# Shaping a minibinder for a Methanolobus DUF2240 protein

The target is a DUF2240 family protein from Methanolobus, possibly a single domain of it. Its binding site combines helices bearing hydrophobic and charged side chains with loop residues.

Target sequence: MDELMLVAATPFKRNNKKSLSIKDFEFVLSFDMKWMAPDAASKIRDKAIGAHLLKFEGAELIPAFDISKIEIPHGFKPSGSLFQERSIIEDIIAMIVASCGKNTKDTIVMINKKQEELGDLVDIEVAGLLVAREIGCNIDSIYDRVFDKVFRTGEKST

Starting binder, 66 residues: NLEKEFEEELTEEFEEILEENKDVDEGAKKMAKVAKRYVEKGKVSRKAASSLASFFILLIMAKLFQ

Backbone model:
Amino acid sequence: MDELMLVAATPFKRNNKKSLSIKDFEFVLSFDMKWMAPDAASKIRDKAIGAHLLKFEGAELIPAFDISKIEIPHGFKPSGSLFQERSIIEDIIAMIVASCGKNTKDTIVMINKKQEELGDLVDIEVAGLLVAREIGCNIDSIYDRVFDKVFRTGEKST
Amino acid sequence: NLEKEFEEELTEEFEEILEENKDVDEGAKKMAKVAKRYVEKGKVSRKAASSLASFFILLIMAKLFQ
Repeated sequence: MDELMLVAATPFKRNNKKSLSIKDFEFVLSFDMKWMAPDAASKIRDKAIGAHLLKFEGAELIPAFDISKIEIPHGFKPSGSLFQERSIIEDIIAMIVASCGKNTKDTIVMINKKQEELGDLVDIEVAGLLVAREIGCNIDSIYDRVFDKVFRTGEKST
Repeated sequence: NLEKEFEEELTEEFEEILEENKDVDEGAKKMAKVAKRYVEKGKVSRKAASSLASFFILLIMAKLFQ
């Protein structure tokens, strides 16, 4: 069972309703369930919409799946991974797989080998860009994100 | 300060790479080699070395690829 699906279903099942306002949806996740801060509840709402688990009907949210078939396990609590945004390295790997016909395992091996060649003294995102460039992928869409991460780390070194 | 000395050596290597029109992978190896030397001699931390070497490798990518 997808963890995001369980979390998204909870406000509707707890309130026994087919639709909820944004405020009520987020209130359940934050104050009723005490699973997350209100800011995190808003991010989970957007993540669920992007994953096609929720949709708007007017100003209210409705599930895009049959919540009656969802059983929330006793003691269920969302893990920290639910709140994790997709990392830059994960986006680089996905780009290589999608653009260049490599599978995920082979891509990871190539990136790890590149890091080893550089003495493990290069950020993995930079090693990923080097691999992507080597095999002919267009890195322009991700380059600025990697640069910003590395530049911010460099500022803290003083 | 040792981090400034490190940055200056990386900068000089970067300028040489650009002047000789060297390939990005060759430039990355040279940056990593300088970083490794400074870390092994205890002059900079591994985190500082990685950050600065990675920064110069990104600059090489931007300058050598048009």

All structures and binding outcomes here are computed predictions, untested by any assay. Residues numbered above 100 belong to the target, and the rest to the binder. Each round modifies the baseline, the best design so far.

## 1. Lys47 and Leu59

Problem: In helix 3, Lys47 has no steady target contact and Leu59 grazes Tyr143 and Phe147. What do Lys47→Arg and Leu59→Glu do?

Solution: Predicted binding is about the same, so the baseline stays. Both positions remain peripheral, which probably explains their tolerance.

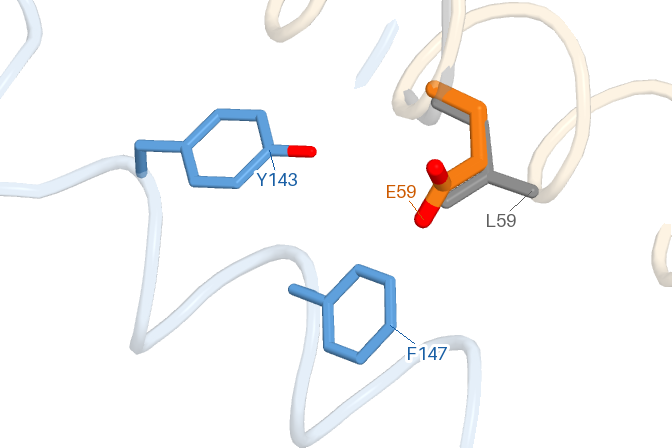
Leu59→Glu beside Tyr143 and Phe147, with the old side chain gray, the new one orange and target residues blue. The close-ups each come from a single predicted structure, whose polar contacts are dashed; a bond that most other predictions lack is treated as absent in the text.

## 2. Ala35 and Arg46

Problem: Ala35 in helix 2 brushes Leu121, and Arg46 in helix 3 skims the Gly119–Leu121 loop. How do Ala35→Lys and Arg46→Gln fare?

Solution: A large predicted loss rules them out. Lys35 hydrogen-bonds to Leu121's backbone, but Lys36 loses Leu121 and Gln46 only grazes it. The longer Lys35 may disturb the fit against this loop.

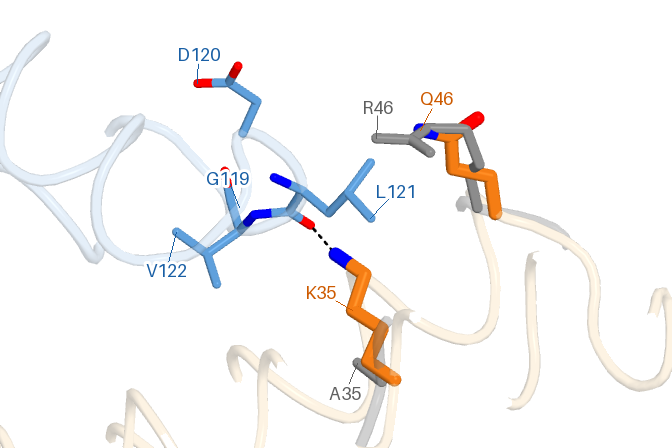
Arg46→Gln and Ala35→Lys near target residues Gly119 to Val122.

## 3. Ser50, Ser54 and Ala62

Problem: In helix 3, both serines hydrogen-bond to Asp123, while Ala62 grazes Tyr143. What follows from Ser50→Ala, Ser54→Gly and Ala62→Arg?

Solution: Predicted binding holds level, and the baseline stands. The serine bonds vanish, while Arg62 rests on Tyr143 and forms a salt bridge with Asp144, perhaps compensating.

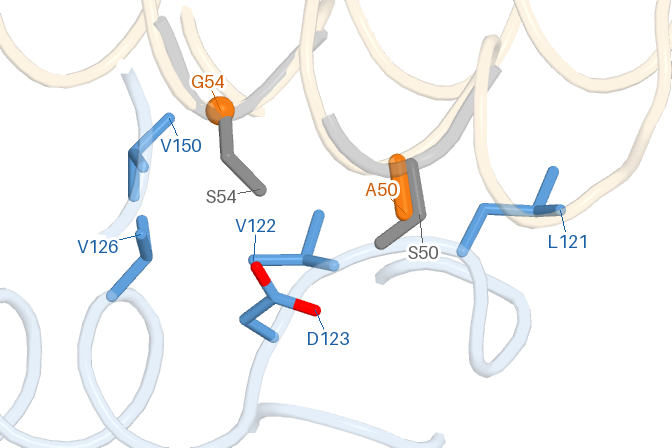
Ser54→Gly and Ser50→Ala with Leu121, Asp123, Val126 and Val150.

## 4. Ala49 and Ile57

Problem: In helix 3, Ala49 brushes Leu121, and Ile57 sits against Val122, Val126 and Leu130. What about Ala49→Glu with Ile57→Leu?

Solution: The pair is predicted to weaken binding greatly and is dropped. No reliable bound arrangement emerges, so the cause is uncertain. Leucine's different branching or glutamate's charge could be responsible.

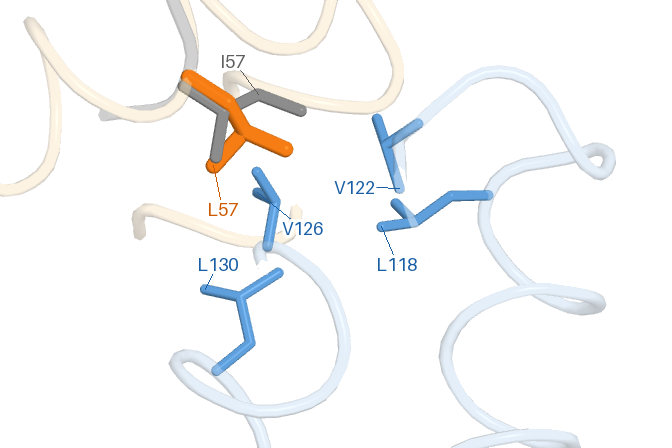
Ile57→Leu with Leu118, Val122, Val126 and Leu130.

## 5. Ser51 and Phe65

Problem: Ser51 in helix 3 skims Val150, Thr153 and Gly154, and Phe65 in the tail grazes Arg133. What comes of Ser51→Asn and Phe65→Ala?

Solution: A predicted gain makes this the baseline. Asn51 hydrogen-bonds to Val150's backbone and meets Thr153, Ala65 has no steady contact, and Ala28 and Lys29 settle against Leu118. The amide's longer reach may help, though neither substitution is tested alone.

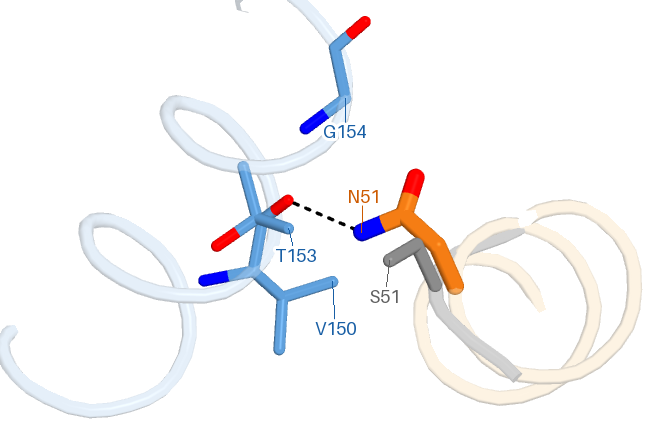
Ser51→Asn near Val150, Thr153 and Gly154.

## 6. Lys29, Arg46 and Leu58

Problem: Lys29 in helix 2 lies against Leu118. Arg46 now bonds to Gly119's backbone and contacts Leu121. Leu58 in helix 3 nestles among Val126, Tyr143, Val146, Phe147 and Val150. How do Lys29→Ser, Arg46→Leu and Leu58→Ile compare?

Solution: They are predicted to weaken binding and are discarded. Ser29 and Leu46 make only faint contact, and Ile58 trades Val126 and Val150 for Leu129. Any of these could contribute.

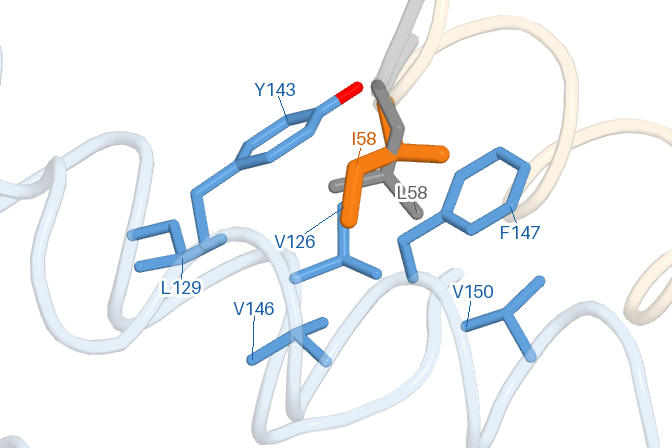
Leu58→Ile among Val126, Leu129, Tyr143, Val146, Phe147 and Val150.

## 7. Lys36 and Leu58

Problem: Lys36 in helix 2 leans on Leu121, and Leu58 occupies its hydrophobic pocket. What happens with Lys36→His and Leu58→Gly?

Solution: The predicted loss is large, and the baseline stays. His36 only brushes Leu121. Gly58 keeps a backbone hydrogen bond to Tyr143 but has no side chain, so the emptied pocket is a likely cause. Glycine also tends to destabilize helices.

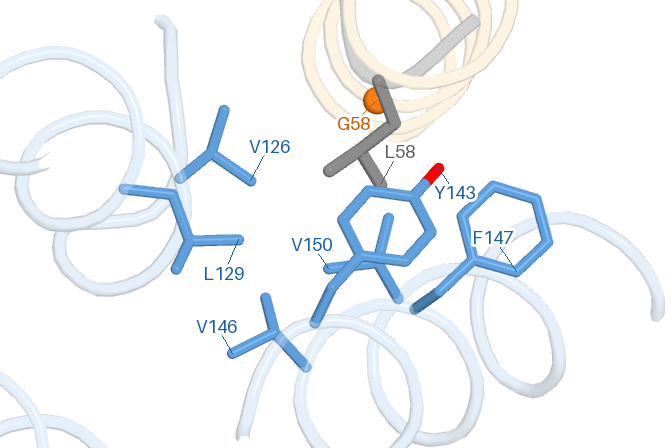
Leu58→Gly among Val126, Tyr143, Val146, Phe147 and Val150.

## 8. Ser50, Phe55 and Ala62

Problem: Along helix 3, Ser50 contacts Leu121 and bonds to Asp123, Phe55 meets Phe147, and Ala62 grazes Tyr143. What do Ser50→Thr, Phe55→Lys and Ala62→Lys bring?

Solution: Together they are predicted to strengthen binding, and all carry forward. Thr50 loses the Asp123 bond but touches Leu121 and Val122. Lys55 lies against Phe151, and Lys62 against Tyr143. Threonine's methyl group and the lysines' hydrocarbon stems plausibly cover these surfaces while leaving the charges exposed to water.

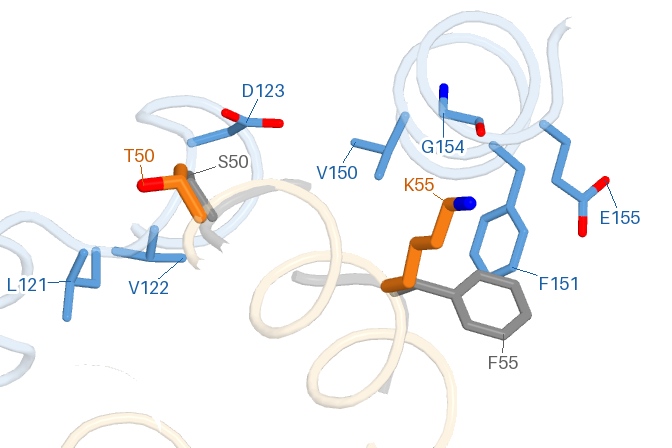
Ser50→Thr and Phe55→Lys with Leu121, Val122, Asp123 and Phe151.

## 9. Ala28, Lys55 and Met61

Problem: Ala28 in helix 2 now grazes Leu118 and Leu130, and Lys55 meets Phe151. Met61 in helix 3 contacts Leu129, Leu130 and Tyr143. What results from Ala28→Leu, Lys55→Arg and Met61→Ile?

Solution: The set is rejected on a predicted loss. Leu28 reaches Leu130 and Arg55 bonds to Phe151's backbone, but Ile61 loses Leu129 and Val24 leaves Arg133. Bulk at 28 or branching near the backbone at 61 may fit poorly.

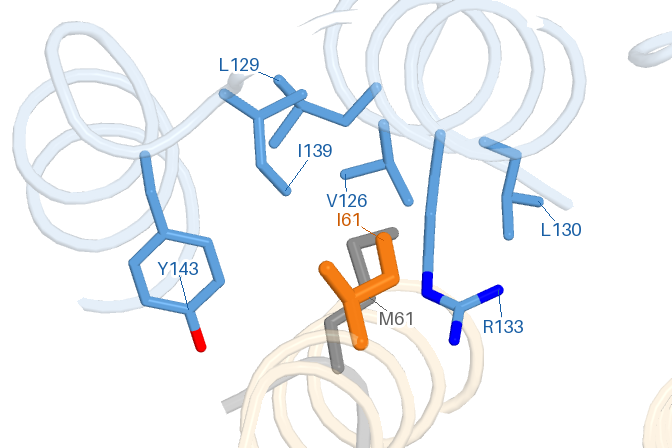
Met61→Ile near Leu129, Leu130, Arg133 and Tyr143.

## 10. Leu52 and Phe56

Problem: Neither of these helix 3 residues steadily touches the target. What is the effect of Leu52→Ile and Phe56→Gln?

Solution: Predicted binding weakens, so neither is kept. The replacements also lack steady contacts, leaving the result unexplained by the interface. A polar residue at 56 might loosen the binder's own core.

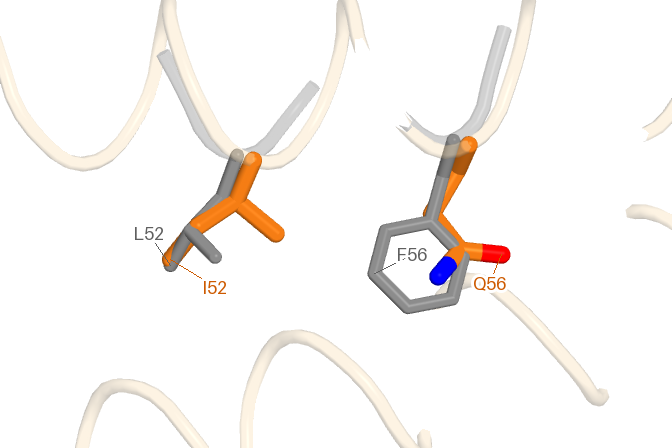
Leu52→Ile and Phe56→Gln, with no target residue close enough to draw.

## 11. Arg46 and Leu58

Problem: Arg46 holds Gly119 and Leu121, while Leu58 contacts Val126, Tyr143, Val146, Val150 and Phe151. How do Arg46→Ala and Leu58→Tyr perform?

Solution: The baseline survives, as this is a predicted loss. Ala46 gives up the Gly119 bond. Tyr58 gains Leu129 and Phe147 but, like isoleucine, loses Val126 and Val150, suggesting that the pocket rewards leucine's shape.

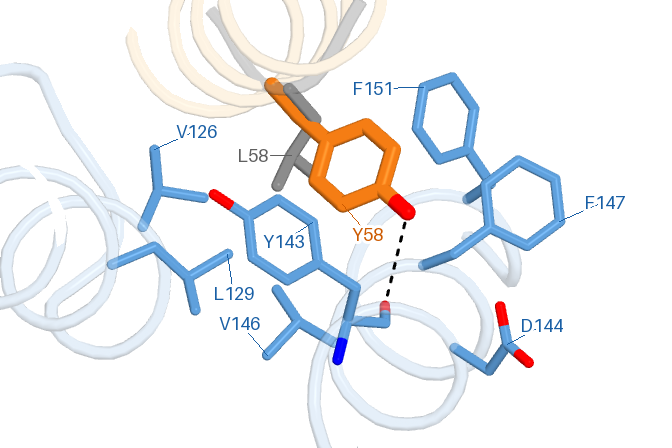
Leu58→Tyr among Val126, Leu129, Tyr143, Phe147 and Phe151.

## 12. Lys29 and Met61

Problem: Lys29 now only brushes Leu118, and Met61 contacts Leu129, Leu130 and Tyr143. What do Lys29→Asp and Met61→Leu change?

Solution: Predicted binding is essentially unmoved, and neither is adopted. Asp29 stays peripheral, Leu61 keeps both target leucines but loses Tyr143, and Asp25 forms a salt bridge with Lys114. Leucine seems an adequate hydrophobic substitute.

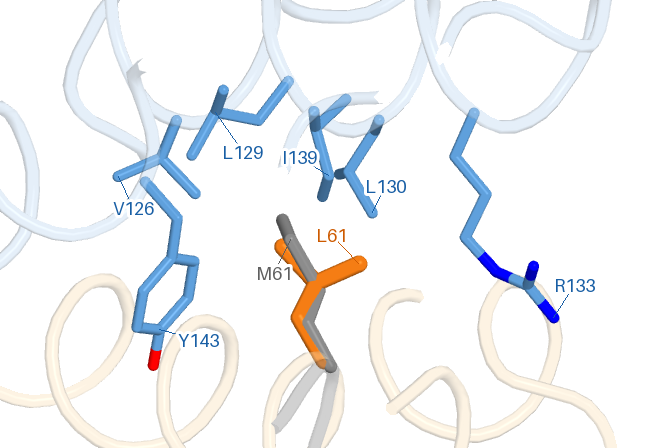
Met61→Leu near Leu129, Leu130, Arg133 and Tyr143.

## 13. Asp25 and Met61

Problem: Asp25 in helix 2 skims Lys114 and Leu130, and Met61 retains its contacts. What about Asp25→Gln with Met61→Leu?

Solution: The pair becomes the baseline with a predicted gain. Gln25 hydrogen-bonds to Lys114 and Leu130's backbone and rests against Glu134. Leu61 contacts Leu129, Leu130 and Arg133, with a backbone bond to the last. Round 12 points toward glutamine as the difference, without isolating it. A neutral amide should suit a spot between opposite charges.

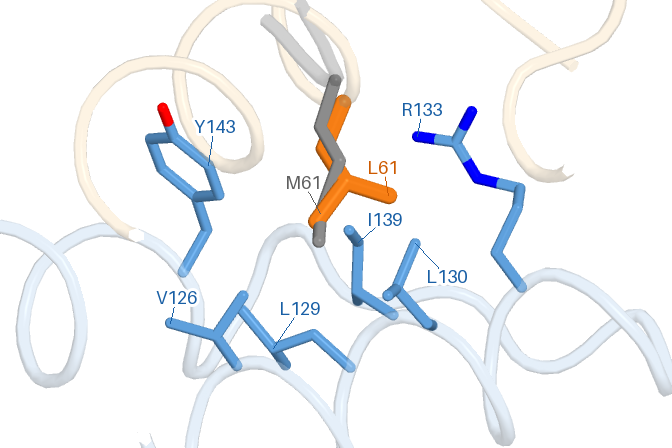
Met61→Leu with Val126, Leu129, Leu130 and Arg133.

## 14. Phe14 and Leu59

Problem: Phe14 in helix 1 has no steady target contact, and Leu59 now meets Phe151. How do Phe14→Leu and Leu59→Lys fare?

Solution: Little changes in predicted binding, so the baseline remains. Leu14 also lacks steady contact, and Lys59 only grazes Tyr143 and Phe151. Position 59 again appears to be a tolerant edge.

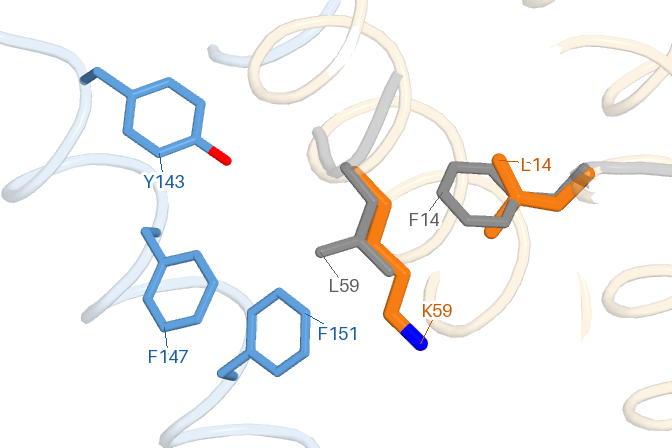
Leu59→Lys and Phe14→Leu, with Tyr143, Phe147 and Phe151.

## 15. Gln25, Thr50 and Asn51

Problem: Gln25 links Lys114, Leu130 and Glu134, Thr50 touches Leu121 and Val122, and Asn51 now only brushes Val150. What follows from Gln25→Glu, Thr50→Ile and Asn51→Arg?

Solution: These are predicted to weaken binding and are set aside. Ile50 keeps threonine's contacts, and Arg51 reaches Gly154. Glu25 pairs with Lys114 but loses the Leu130 bond and sits near Glu117 and Glu134, where repulsion may outweigh the salt bridge.

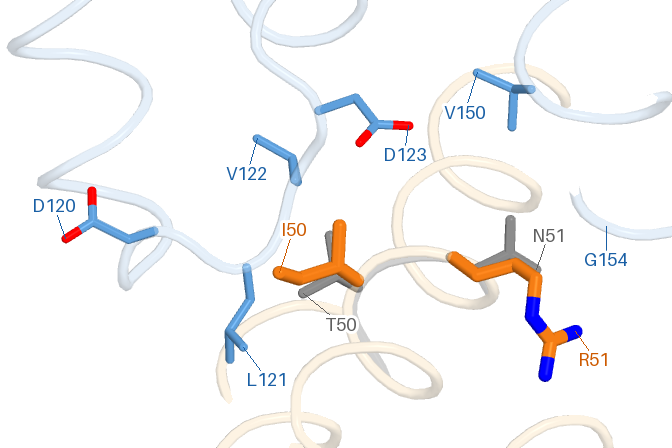
Thr50→Ile and Asn51→Arg near Leu121, Val122, Val150 and Gly154.

## 16. Gln25, Ala32 and Lys55

Problem: Gln25 has the same partners, Ala32 in helix 2 sits against Leu118, and Lys55 meets Phe151. What do Gln25→Glu, Ala32→Arg and Lys55→Tyr do?

Solution: A large predicted loss leaves the baseline in place. Glu25 again pairs with Lys114 beside the like charge of Glu134. Arg32 keeps Leu118, Tyr55 shifts to Phe147, and Leu58 and Leu59 lose Phe151. Crowding by the larger side chains may compound the repulsion.

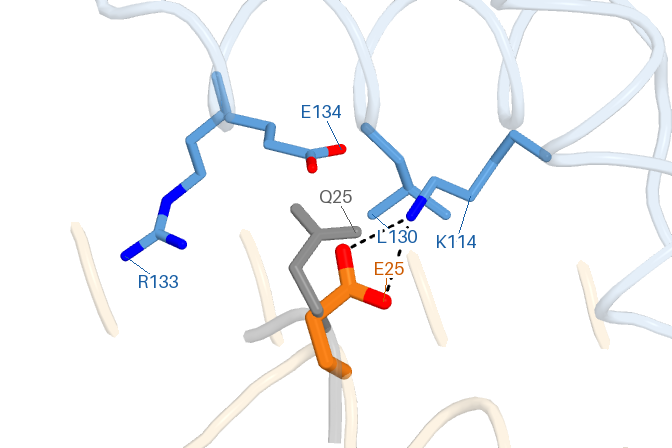
Gln25→Glu with Lys114, Leu130, Arg133 and Glu134.

## 17. Lys55, Leu59 and Leu64

Problem: Lys55 and Leu59 both contact Phe151, and Leu64 in the tail makes a backbone bond to Arg133. What comes of Lys55→Leu, Leu59→Lys and Leu64→Asn?

Solution: Predicted binding stays comparable, and none is kept. Leu55 covers Val150 and Phe151, possibly offsetting Lys59's loss of Phe151. Asn64 retains the backbone bond, which needs no particular side chain.

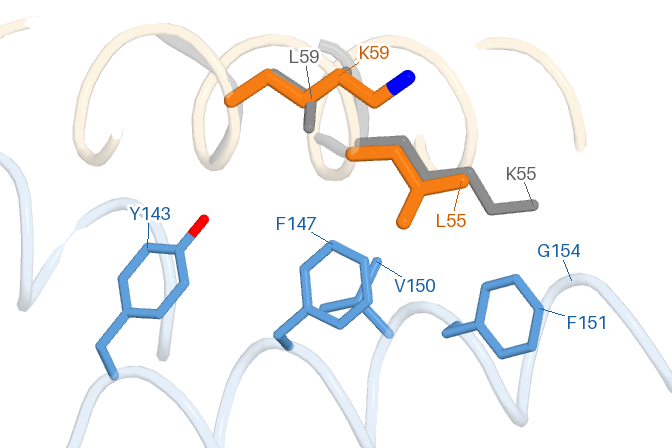
Lys55→Leu and Leu59→Lys with Tyr143, Val150 and Phe151.

## What the predictions favor

The best design comes from round 13 and is predicted to bind far better than the start, with a confidently modelled interface. It carries Asp25→Gln, Ser50→Thr, Ser51→Asn, Phe55→Lys, Met61→Leu, Ala62→Lys and Phe65→Ala.

Final sequence: NLEKEFEEELTEEFEEILEENKDVQEGAKKMAKVAKRYVEKGKVSRKAATNLASKFILLILKKLAQ

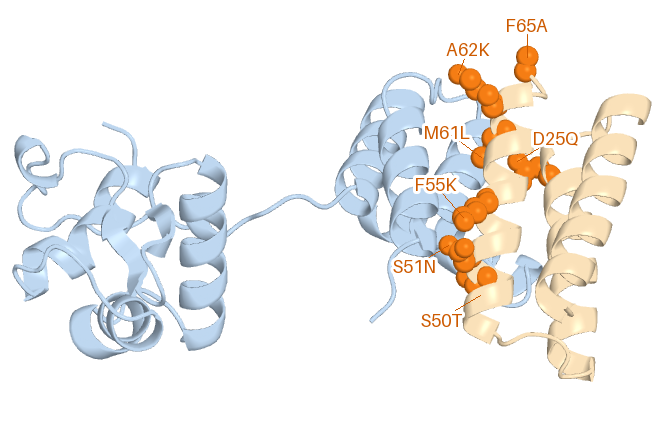
The final complex, with the target pale blue, the binder pale orange and side chains that differ from the start as orange spheres.

The predictions favor an aliphatic center on helix 3: Ile57 against Val126 and Leu130, Leu58 in the pocket by Tyr143 and Val150, and leucine or methionine at 61 against Leu129. At the target's loop, they favor Arg46 reaching Gly119 and Thr50 meeting Leu121 and Val122. Lysines at 55 and 62 suit the aromatic rim, while 59 accepts varied side chains. On helix 2, they favor small alanines at 28 and 32 and neutral Gln25 between Lys114 and Glu134.

Because substitutions came in groups, individual blame remains tentative. Still, the predictions argue against acid at 25, bulk at 28, 32 or 35, shortening Arg46, reshaping Ile57 or Leu58, and making Phe56 polar.